# Mutating a nanobody against Golgi-associated plant pathogenesis-related protein 1

The target is avian Golgi-associated plant pathogenesis-related protein 1.

Target sequence: ASKQFAEEVLKAHNDYRKKHGVPPLKLCKKLNRGAQQYAEELATTRVLKHSSESANGKCGENLAWASYDQPGKDVADRWYSEIKNYSFQNPGFSSGTGHFTAMVWKNTKKMGVGKASASDGSTFVVARYDPAGNVVNPGYYEENVLPPRK

Starting nanobody, numbered sequentially: QVQLVESGGGLVQAGGSLRLSCAASGRTDSIYAIGWFRQAPGKERESVAAIPFINDRTHYADSVKGRFTISRDNSKNTVYLQMNSLKPEDTAVYYCAAEPIGGYGPGGYAAYWGQGTQVTVSS

This is the structural model for those sequences.
């Protein structure tokens, strides 16, 4: 992804993280390269699935597809919108919340961003996070997914 | 599950107009955007237009800008593609697709797809 796109995605993440009282993320060159390589693979196959790196817990990962080129803020906004499904009174994994919880995971320190276009004009965006969030062991969601301040 | 039904296709003379509809049903609260694709015989499908439900910022392919308008009704369950100044190269099967919130779709695709509606533009 372009430097500008990655910075837009990062800024949107950090604006949301500030609302939740957690430290900002920094871009990581290794995560950017890995995210970009995977975005290109998705654009070739057009099969939206998580990478083996994510499935093996080596990084966290958010994916997005759209039929058009996506601004970085819009991508982050759509992932964050899953907050509407999350219960701070019953913290934990729940279907349709995983993009939000990955974005605001307190202990995550670094992110990387990739974007690729498919031949039909659609785009795939990959964000990767280190340390990986969405750890389902007891206590981890309470510690890492804090409610918004105010 | 989301189901999409396209309608409004047909035969029209060059320079004419046609309005396609995409009616969504099922878990429509899980839709982030609806878009239109088209596929002409012997060609890959291509994106035509899209409208996100979150911000109404419409998107168009360069080949249709100024001629096609995407819109949705107030219920946000039906999306329209108004096609004006039609050309023979607009002849294709037109599909609507629903992008889920979060960007995942079943079956490894990012979207739910309709059955398609034929548009034929004669010279």
């Amino acid at each position: 992804a372009s430097k500008q796109f990655a910075e837009e995605v990062l800024k949107a993440h950090n604006d949301y993280r500030k609302k939740h009282g957690v430290p900002p993320l920094k871009l990581c060159k290794k995560l950017n390269r890995g995210a970009q390589q995977y975005a290109e693979e998705l654009a070739t196959t057009r099969v939206l699935k998580h990478s083996s790196e994510s499935a093996n817990g080596k990084c966290g990962e958010n994916l997005a597809w759209a039929s058009y080129d996506q601004p970085g803020k819009d991508v982050a906004d759509r992932w964050y919108s899953e907050i509407k499904n999350y219960s701070f009174q019953n913290p934990g994994f729940s279907s349709g919340t995983g993009h939000f919880t990955a974005m605001v995971w307190k202990n995550t320190k670094k992110m990387g961003v990739g974007k690729a276009s498919a031949s039909d004009g659609s785009t795939f965006v990959v964000a990767r996070y280190d340390p990986a969030g969405n750890v389902v062991n007891p206590g981890y969601y309470e510690e890492n997914v804090l409610p918004p301040r105010k | 599950q989301v189901q999409l039904v396209e309608s409004g296709g047909g035969l029209v003379q060059a320079g004419g107009s046609l309005r396609l509809s995409c009616a969504a049903s099922g878990r429509t609260d899980s839709i982030y955007a609806i878009g239109w694709f088209r596929q002409a015989p012997g060609k890959e499908r291509e994106s035509v237009a899209a409208i996100p439900f979150i911000n109404d910022r419409t998107h168009y392919a360069d080949s249709v800008k100024g001629r096609f308008t995407i819109s949705r009704d107030n219920s946000k369950n039906t999306v329209y593609l108004q096609m004006n100044s039609l050309k023979p190269e607009d002849t294709a099967v037109y599909y609507c697709a629903a992008e889920p919130i979060g960007g995942y779709g079943p079956g490894g695709y990012a979207a739910y797809w309709g059955q398609g509606t034929q548009v034929t533009v004669s010279s």

All structures and binding effects here are model predictions, not experimental findings.

## 1. Tyr32Glu + Asn55Ser

Tyr32Glu + Asn55Ser: a worse predicted binder than the starting design, our reference. In CDR1, Tyr32 rests against target Arg78, while Asn55 in CDR2 only grazes target Asp74. The variant has no reliable placement on the target. Losing the aromatic ring may matter, but the two mutations cannot be separated.

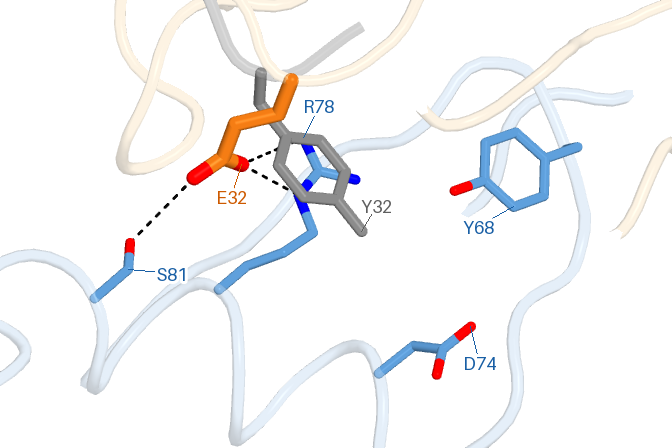
Tyr32Glu near target Tyr68, Asp74, Arg78 and Ser81, with the old side chain gray, the new one orange and the target's residues blue. Throughout, dashed lines are the polar contacts of just the one model drawn; the discussion ignores those that don't recur across predictions.

## 2. Glu99Asp + Gly108Asp

The Glu99Asp + Gly108Asp variant is predicted to bind about as strongly as the reference, which stays. In CDR3, the shorter Asp99 keeps glutamate's contacts with target Trp65 and Ala66 and its hydrogen bonds to Ser67, but loses the salt bridge to Arg78. Asp108 gives up glycine's backbone hydrogen bond to target Leu48. Both bonds appear dispensable here.

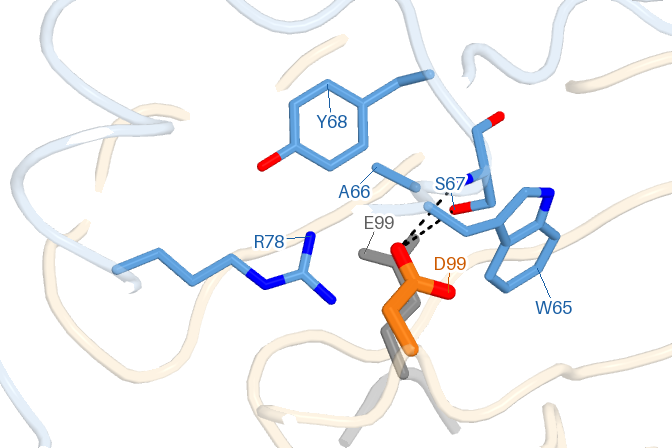
Glu99Asp beside target Trp65, Ala66, Ser67 and Arg78.

## 3. Glu99Lys + Gly103Asn

For Glu99Lys + Gly103Asn, the predicted call is worse. Lysine puts a positive charge where glutamate paired with target Arg78, and asparagine adds bulk where CDR3 skims target Leu48, Leu63, Trp65 and Arg78. Repulsion or crowding could explain why no dependable complex emerges.

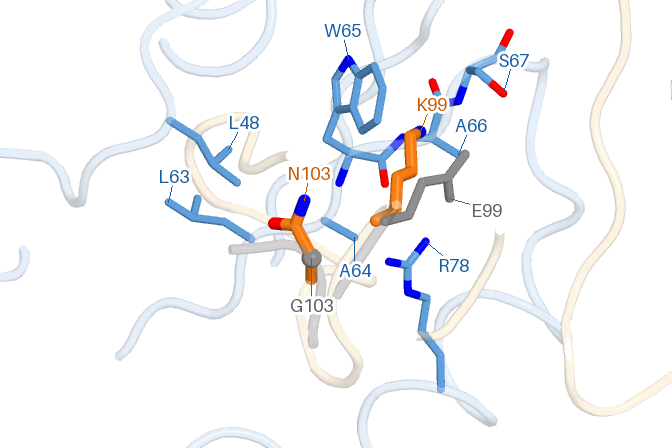
Glu99Lys + Gly103Asn laid onto the reference pose, near target Leu63, Trp65, Ser67 and Arg78.

## 4. Asp29Asn + Gly103Gln

With Asp29Asn + Gly103Gln in place, the binder is predicted to underperform the reference. Asp29 in CDR1 bonds to target Lys84 through its backbone, which asparagine could in principle do too. The pose again becomes uncertain when Gly103 gains a side chain, hinting at limited room there.

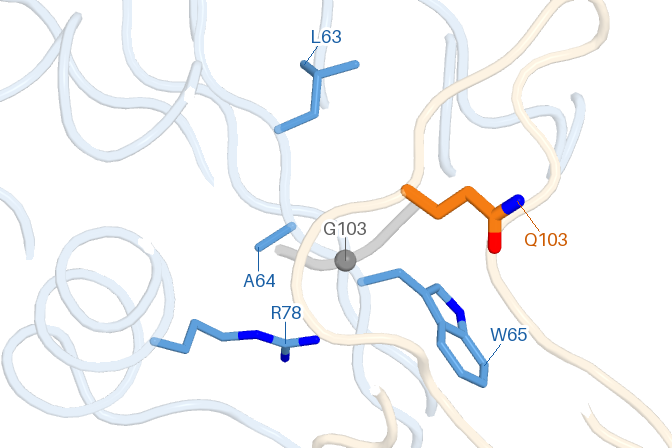
Gly103Gln laid onto the reference pose, near target Leu63, Ala64, Trp65 and Arg78.

## 5. Ala50Val + Ala111Leu

Ala50Val + Ala111Leu: a worse binder, by prediction. Ala50 in CDR2 sits against target Tyr68, and Ala111 in CDR3 against target Trp65. Larger hydrophobic groups can fill gaps, but this variant finds no convincing fit, so at least one site may already be snug.

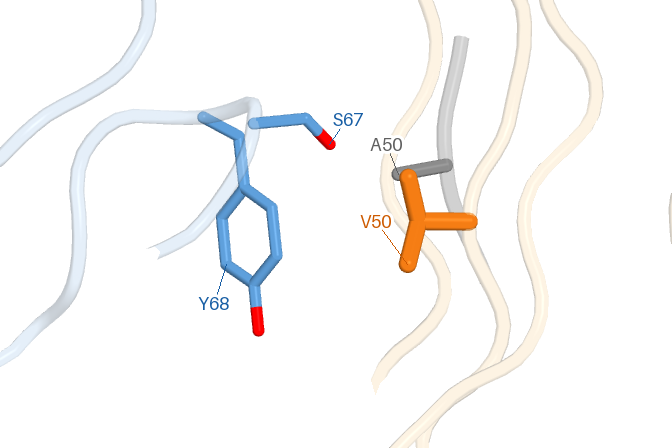
Ala50Val next to target Ser67 and Tyr68.

## 6. Gly108Asp + Ala111Ser

Modelled binding for Gly108Asp + Ala111Ser roughly equals that of the reference, which is retained. Asp108 only brushes target Leu48, and the more polar Ser111 loses alanine's contact with target Trp65. Binder Ile101 gains a backbone hydrogen bond to target Arg78, perhaps offsetting losses that include binder Gly102's bond to target His99.

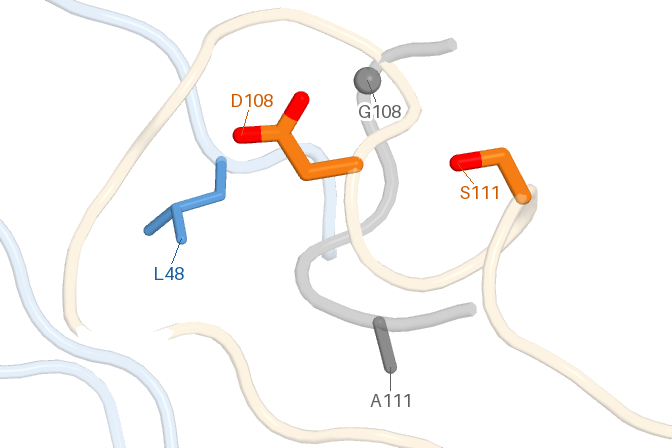
Gly108Asp + Ala111Ser with the old binder laid onto the new pose, showing target Leu48.

## 7. Ala50Phe + Gly102Ala

The computed call on Ala50Phe + Gly102Ala is worse, with no trustworthy pose. Phenylalanine demands far more space beside target Tyr68. Alanine restricts the CDR3 backbone where Gly102 bonds to target His99. Either could disturb the fit.

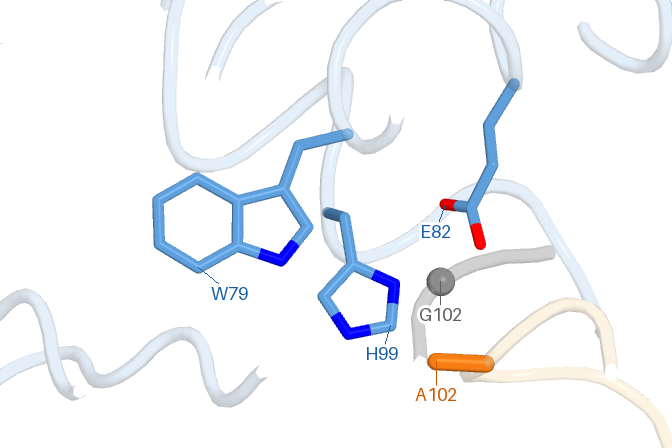
Gly102Ala laid onto the reference pose, near target Trp79, Glu82 and His99.

## 8. His59Leu + Gly102Met

Carrying His59Leu + Gly102Met, the binder is expected to fall short of the reference. Leucine removes the CDR2 ring that lies against target Tyr68, and methionine adds a long side chain near target His99. The model cannot settle on a complex, leaving both under suspicion.

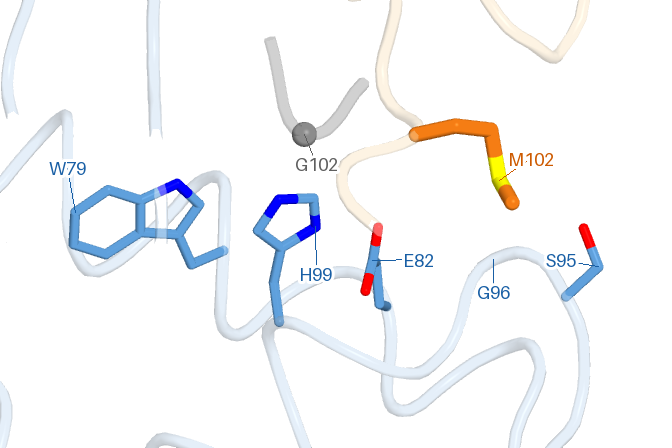
Gly102Met laid onto the reference pose, near target Trp79, Glu82, Gly96 and His99.

## 9. Arg57Phe

Arg57Phe: a worse predicted binder. This CDR2 arginine hardly reaches target Asp74, yet replacing it alone leaves the binding pose uncertain. Its positive charge may help near that acidic residue even without close contact.

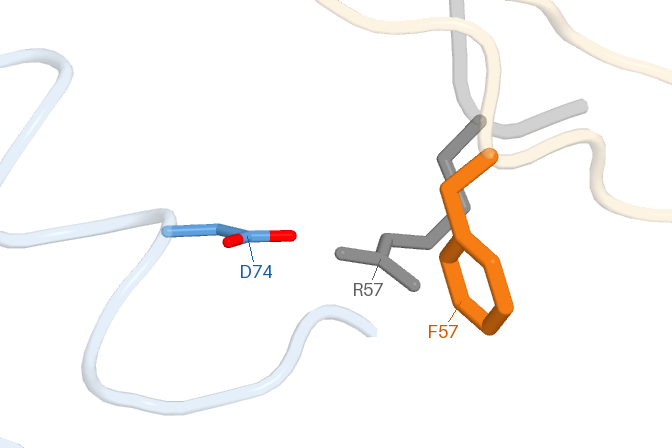
Arg57Phe near target Asp74.

## 10. Ile101Gly + Ala111Asp

The Ile101Gly + Ala111Asp variant is predicted to bind less strongly than the reference and has no reliable pose. Glycine removes a CDR3 side chain that skims target Arg78, Ser81, Glu82 and Lys84, and may loosen the loop. Aspartate brings a charge beside target Trp65, where shedding water could be costly.

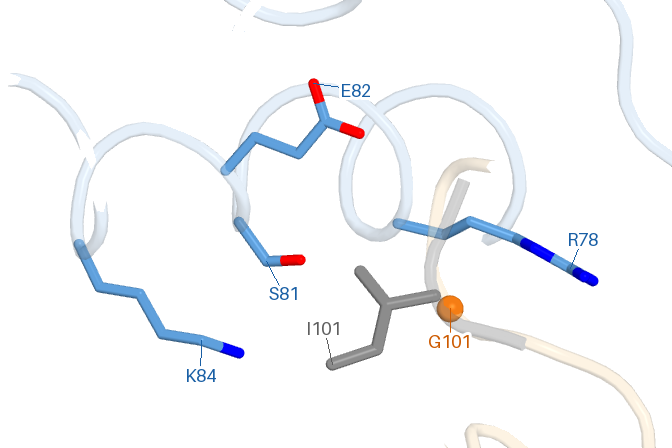
Ile101Gly near target Arg78, Ser81, Glu82 and Lys84.

## 11. His59Phe + Pro100Leu

For His59Phe + Pro100Leu, the predicted call is better, making this the new reference. Phe59 keeps histidine's contact with target Tyr68 and also reaches Pro71, a plausible match between a nonpolar ring and two ring-shaped neighbors. Leu100 in CDR3 preserves proline's backbone hydrogen bond to target Arg78. Binder Tyr32 also gains a hydrogen bond to target Tyr68. Neither mutation can take sole credit.

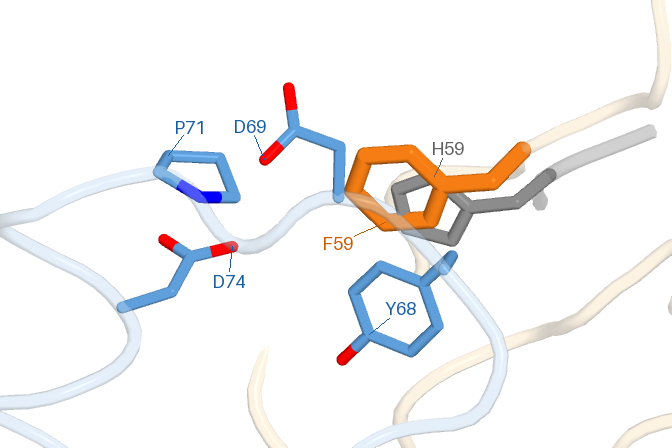
His59Phe beside target Tyr68, Asp69, Pro71 and Asp74.

## 12. Phe59Leu + Gly102Tyr

With Phe59Leu + Gly102Tyr, the binder is predicted to underperform the reference by a wide margin. Leucine removes the ring touching target Tyr68 and Pro71, while tyrosine adds bulk where glycine grazes target Glu82 and His99. As with the other Gly102 replacements, no credible pose remains.

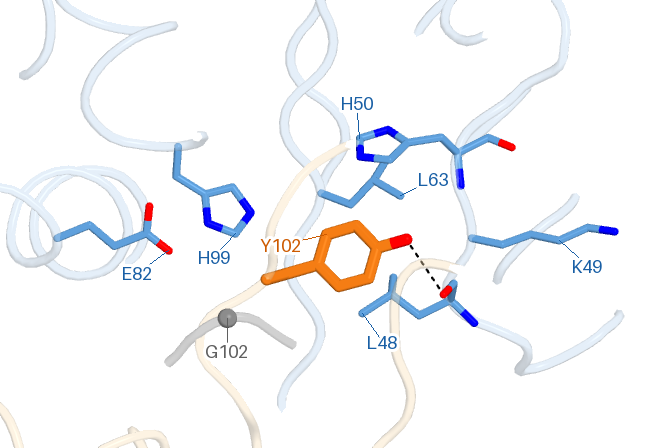
Gly102Tyr near target His50, Leu63, Glu82 and His99.

## 13. Tyr32Phe + Gly108Asp

Tyr32Phe + Gly108Asp: a better predicted binder, and the new reference. Phe32 lacks the hydroxyl that bonded to target Tyr68 but still lies against Arg78, suggesting that the ring is the useful part. Asp108 loses the backbone bond to target Leu48 and makes no lasting contact.

CDR3 contacts shift as well. Binder Tyr104 loses its links to target His50 and Leu63, while binder Tyr109 settles against target Trp65 and Arg46, hydrogen-bonding to the latter. That exchange may explain the gain.

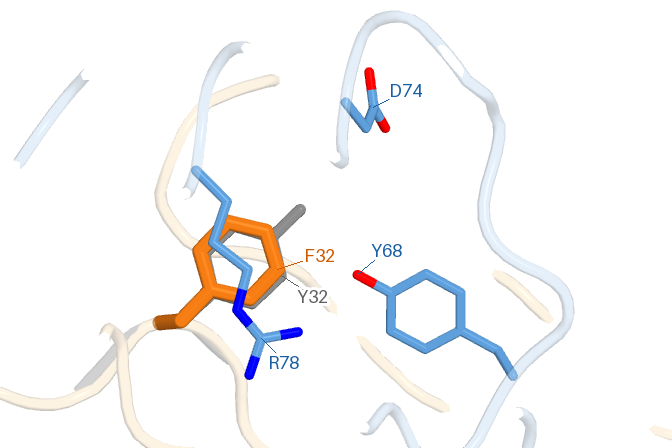
Tyr32Phe near target Tyr68, Asp74 and Arg78.

## 14. Asp29Arg + Glu99Asp

Predicted binding for Asp29Arg + Glu99Asp is far weaker than for the reference. Arg29, like aspartate, only brushes target Lys84, but now brings a like charge. Asp99 keeps the hydrogen bonds to target Ser67 but no longer packs against it, and binder Tyr109 loses target Arg46 and Trp65. Glu99Asp was tolerated in variant 2, so the charge reversal or the changed background may be responsible.

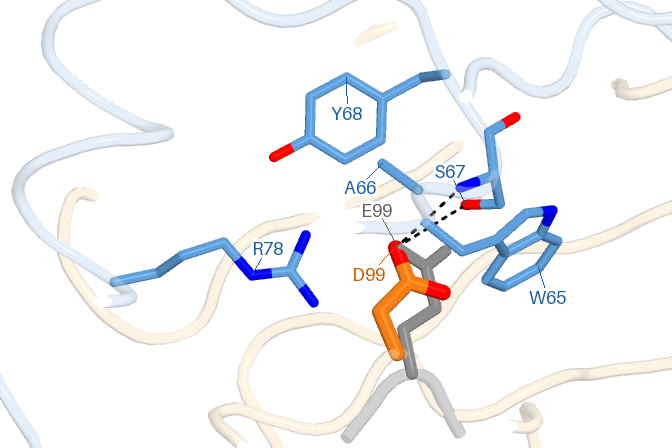
Glu99Asp beside target Trp65, Ala66, Ser67 and Arg78.

## 15. Ala97Val

The computed call on Ala97Val is better, and it becomes the reference. At the base of CDR3, alanine makes no lasting contact, whereas valine reaches target Trp65. Its extra methyl groups probably fill space beside the indole ring, outweighing the lost hydrogen bond between binder Tyr109 and target Arg46.

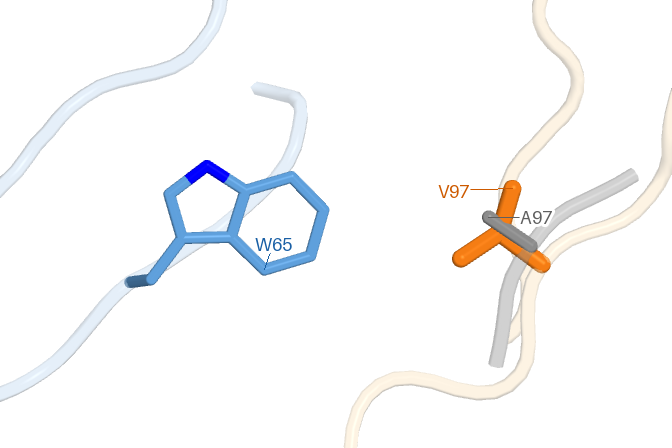
Ala97Val beside target Trp65.

## 16. Phe32Trp + Asn55Tyr

With Phe32Trp + Asn55Tyr in place, the binder is predicted to trail the reference. Trp32 keeps target Arg78 and adds Asp77. Tyr55 retains the hydrogen bond Asn55 now makes to target Asp74, lies against that residue and also bonds to Asp77. Binder Ile101 loses target Glu82, but the contacts otherwise do little to explain the decline.

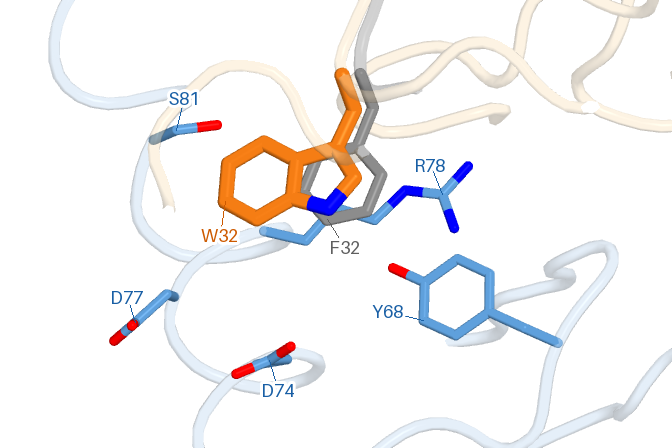
Phe32Trp near target Tyr68, Asp74, Asp77 and Arg78.

## 17. Arg57Tyr

Arg57Tyr: a far worse predicted binder. In this reference, Arg57 touches target Pro71 and forms a salt bridge with Asp74. Tyrosine keeps Pro71 and adds Tyr68, but cannot replace the charge pairing. Binder Pro52 and Phe59 also lose their respective contacts with target Tyr68 and Pro71. Together with Arg57Phe, this suggests the site favors positive charge over another ring.

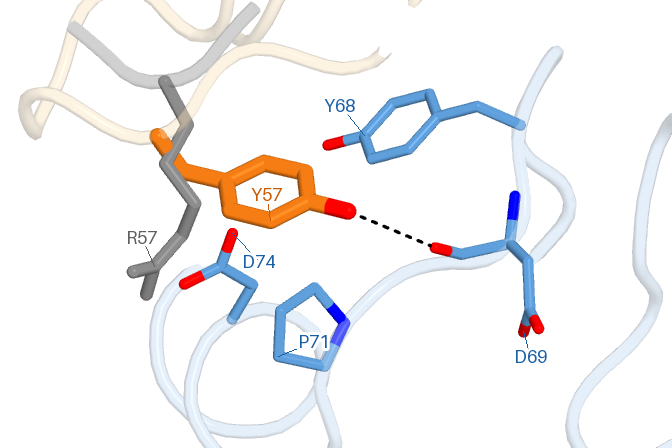
Arg57Tyr near target Tyr68, Asp69, Pro71 and Asp74.

## The final design

Variant 15 is the best overall, carrying Tyr32Phe + His59Phe + Ala97Val + Pro100Leu + Gly108Asp. It is predicted to bind far better than the start, with a confidently modelled interface.

Final sequence: QVQLVESGGGLVQAGGSLRLSCAASGRTDSIFAIGWFRQAPGKERESVAAIPFINDRTFYADSVKGRFTISRDNSKNTVYLQMNSLKPEDTAVYYCVAELIGGYGPGDYAAYWGQGTQVTVSS

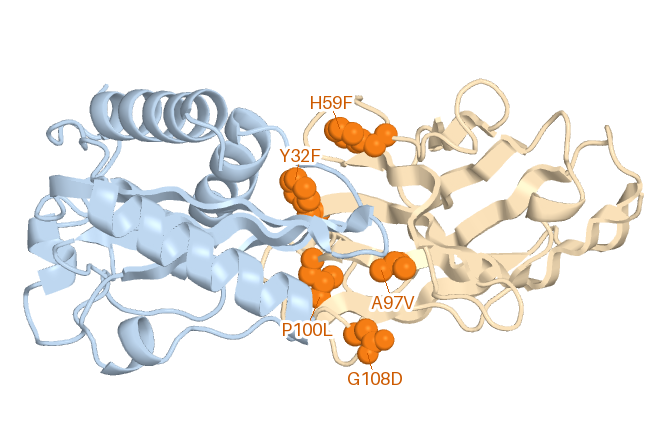
The final complex, with the target pale blue, the binder pale orange and side chains that differ from the start as orange spheres.

## What the target wants

The predictions favor hydrophobic cover for target Trp65, supplied by binder Val97, Tyr109 and framework Phe37. They also favor an acidic side chain at binder position 99, hydrogen-bonding to target Ser67. Around target Tyr68 and Pro71, the preferred arrangement is a small Ala50 and an aromatic Phe59, with binder Phe32 against target Arg78.

Target Asp74 is best met by the binder's positively charged Arg57 and polar Asn55. Binder framework residues Glu44 and Ser47, never mutated here, add a salt bridge to target Arg46 and hydrogen bonds to Ser67, Ser119 and Asp120.

The clearest thing to avoid is an aromatic replacement for binder Arg57. Paired mutations give weaker evidence against replacing binder Gly102 or Gly103, enlarging Ala50, putting positive charge at 29 or 99, or placing leucine or aspartate at 111. Extra contacts alone do not ensure better predicted binding, especially when they cost a well-placed charge pair.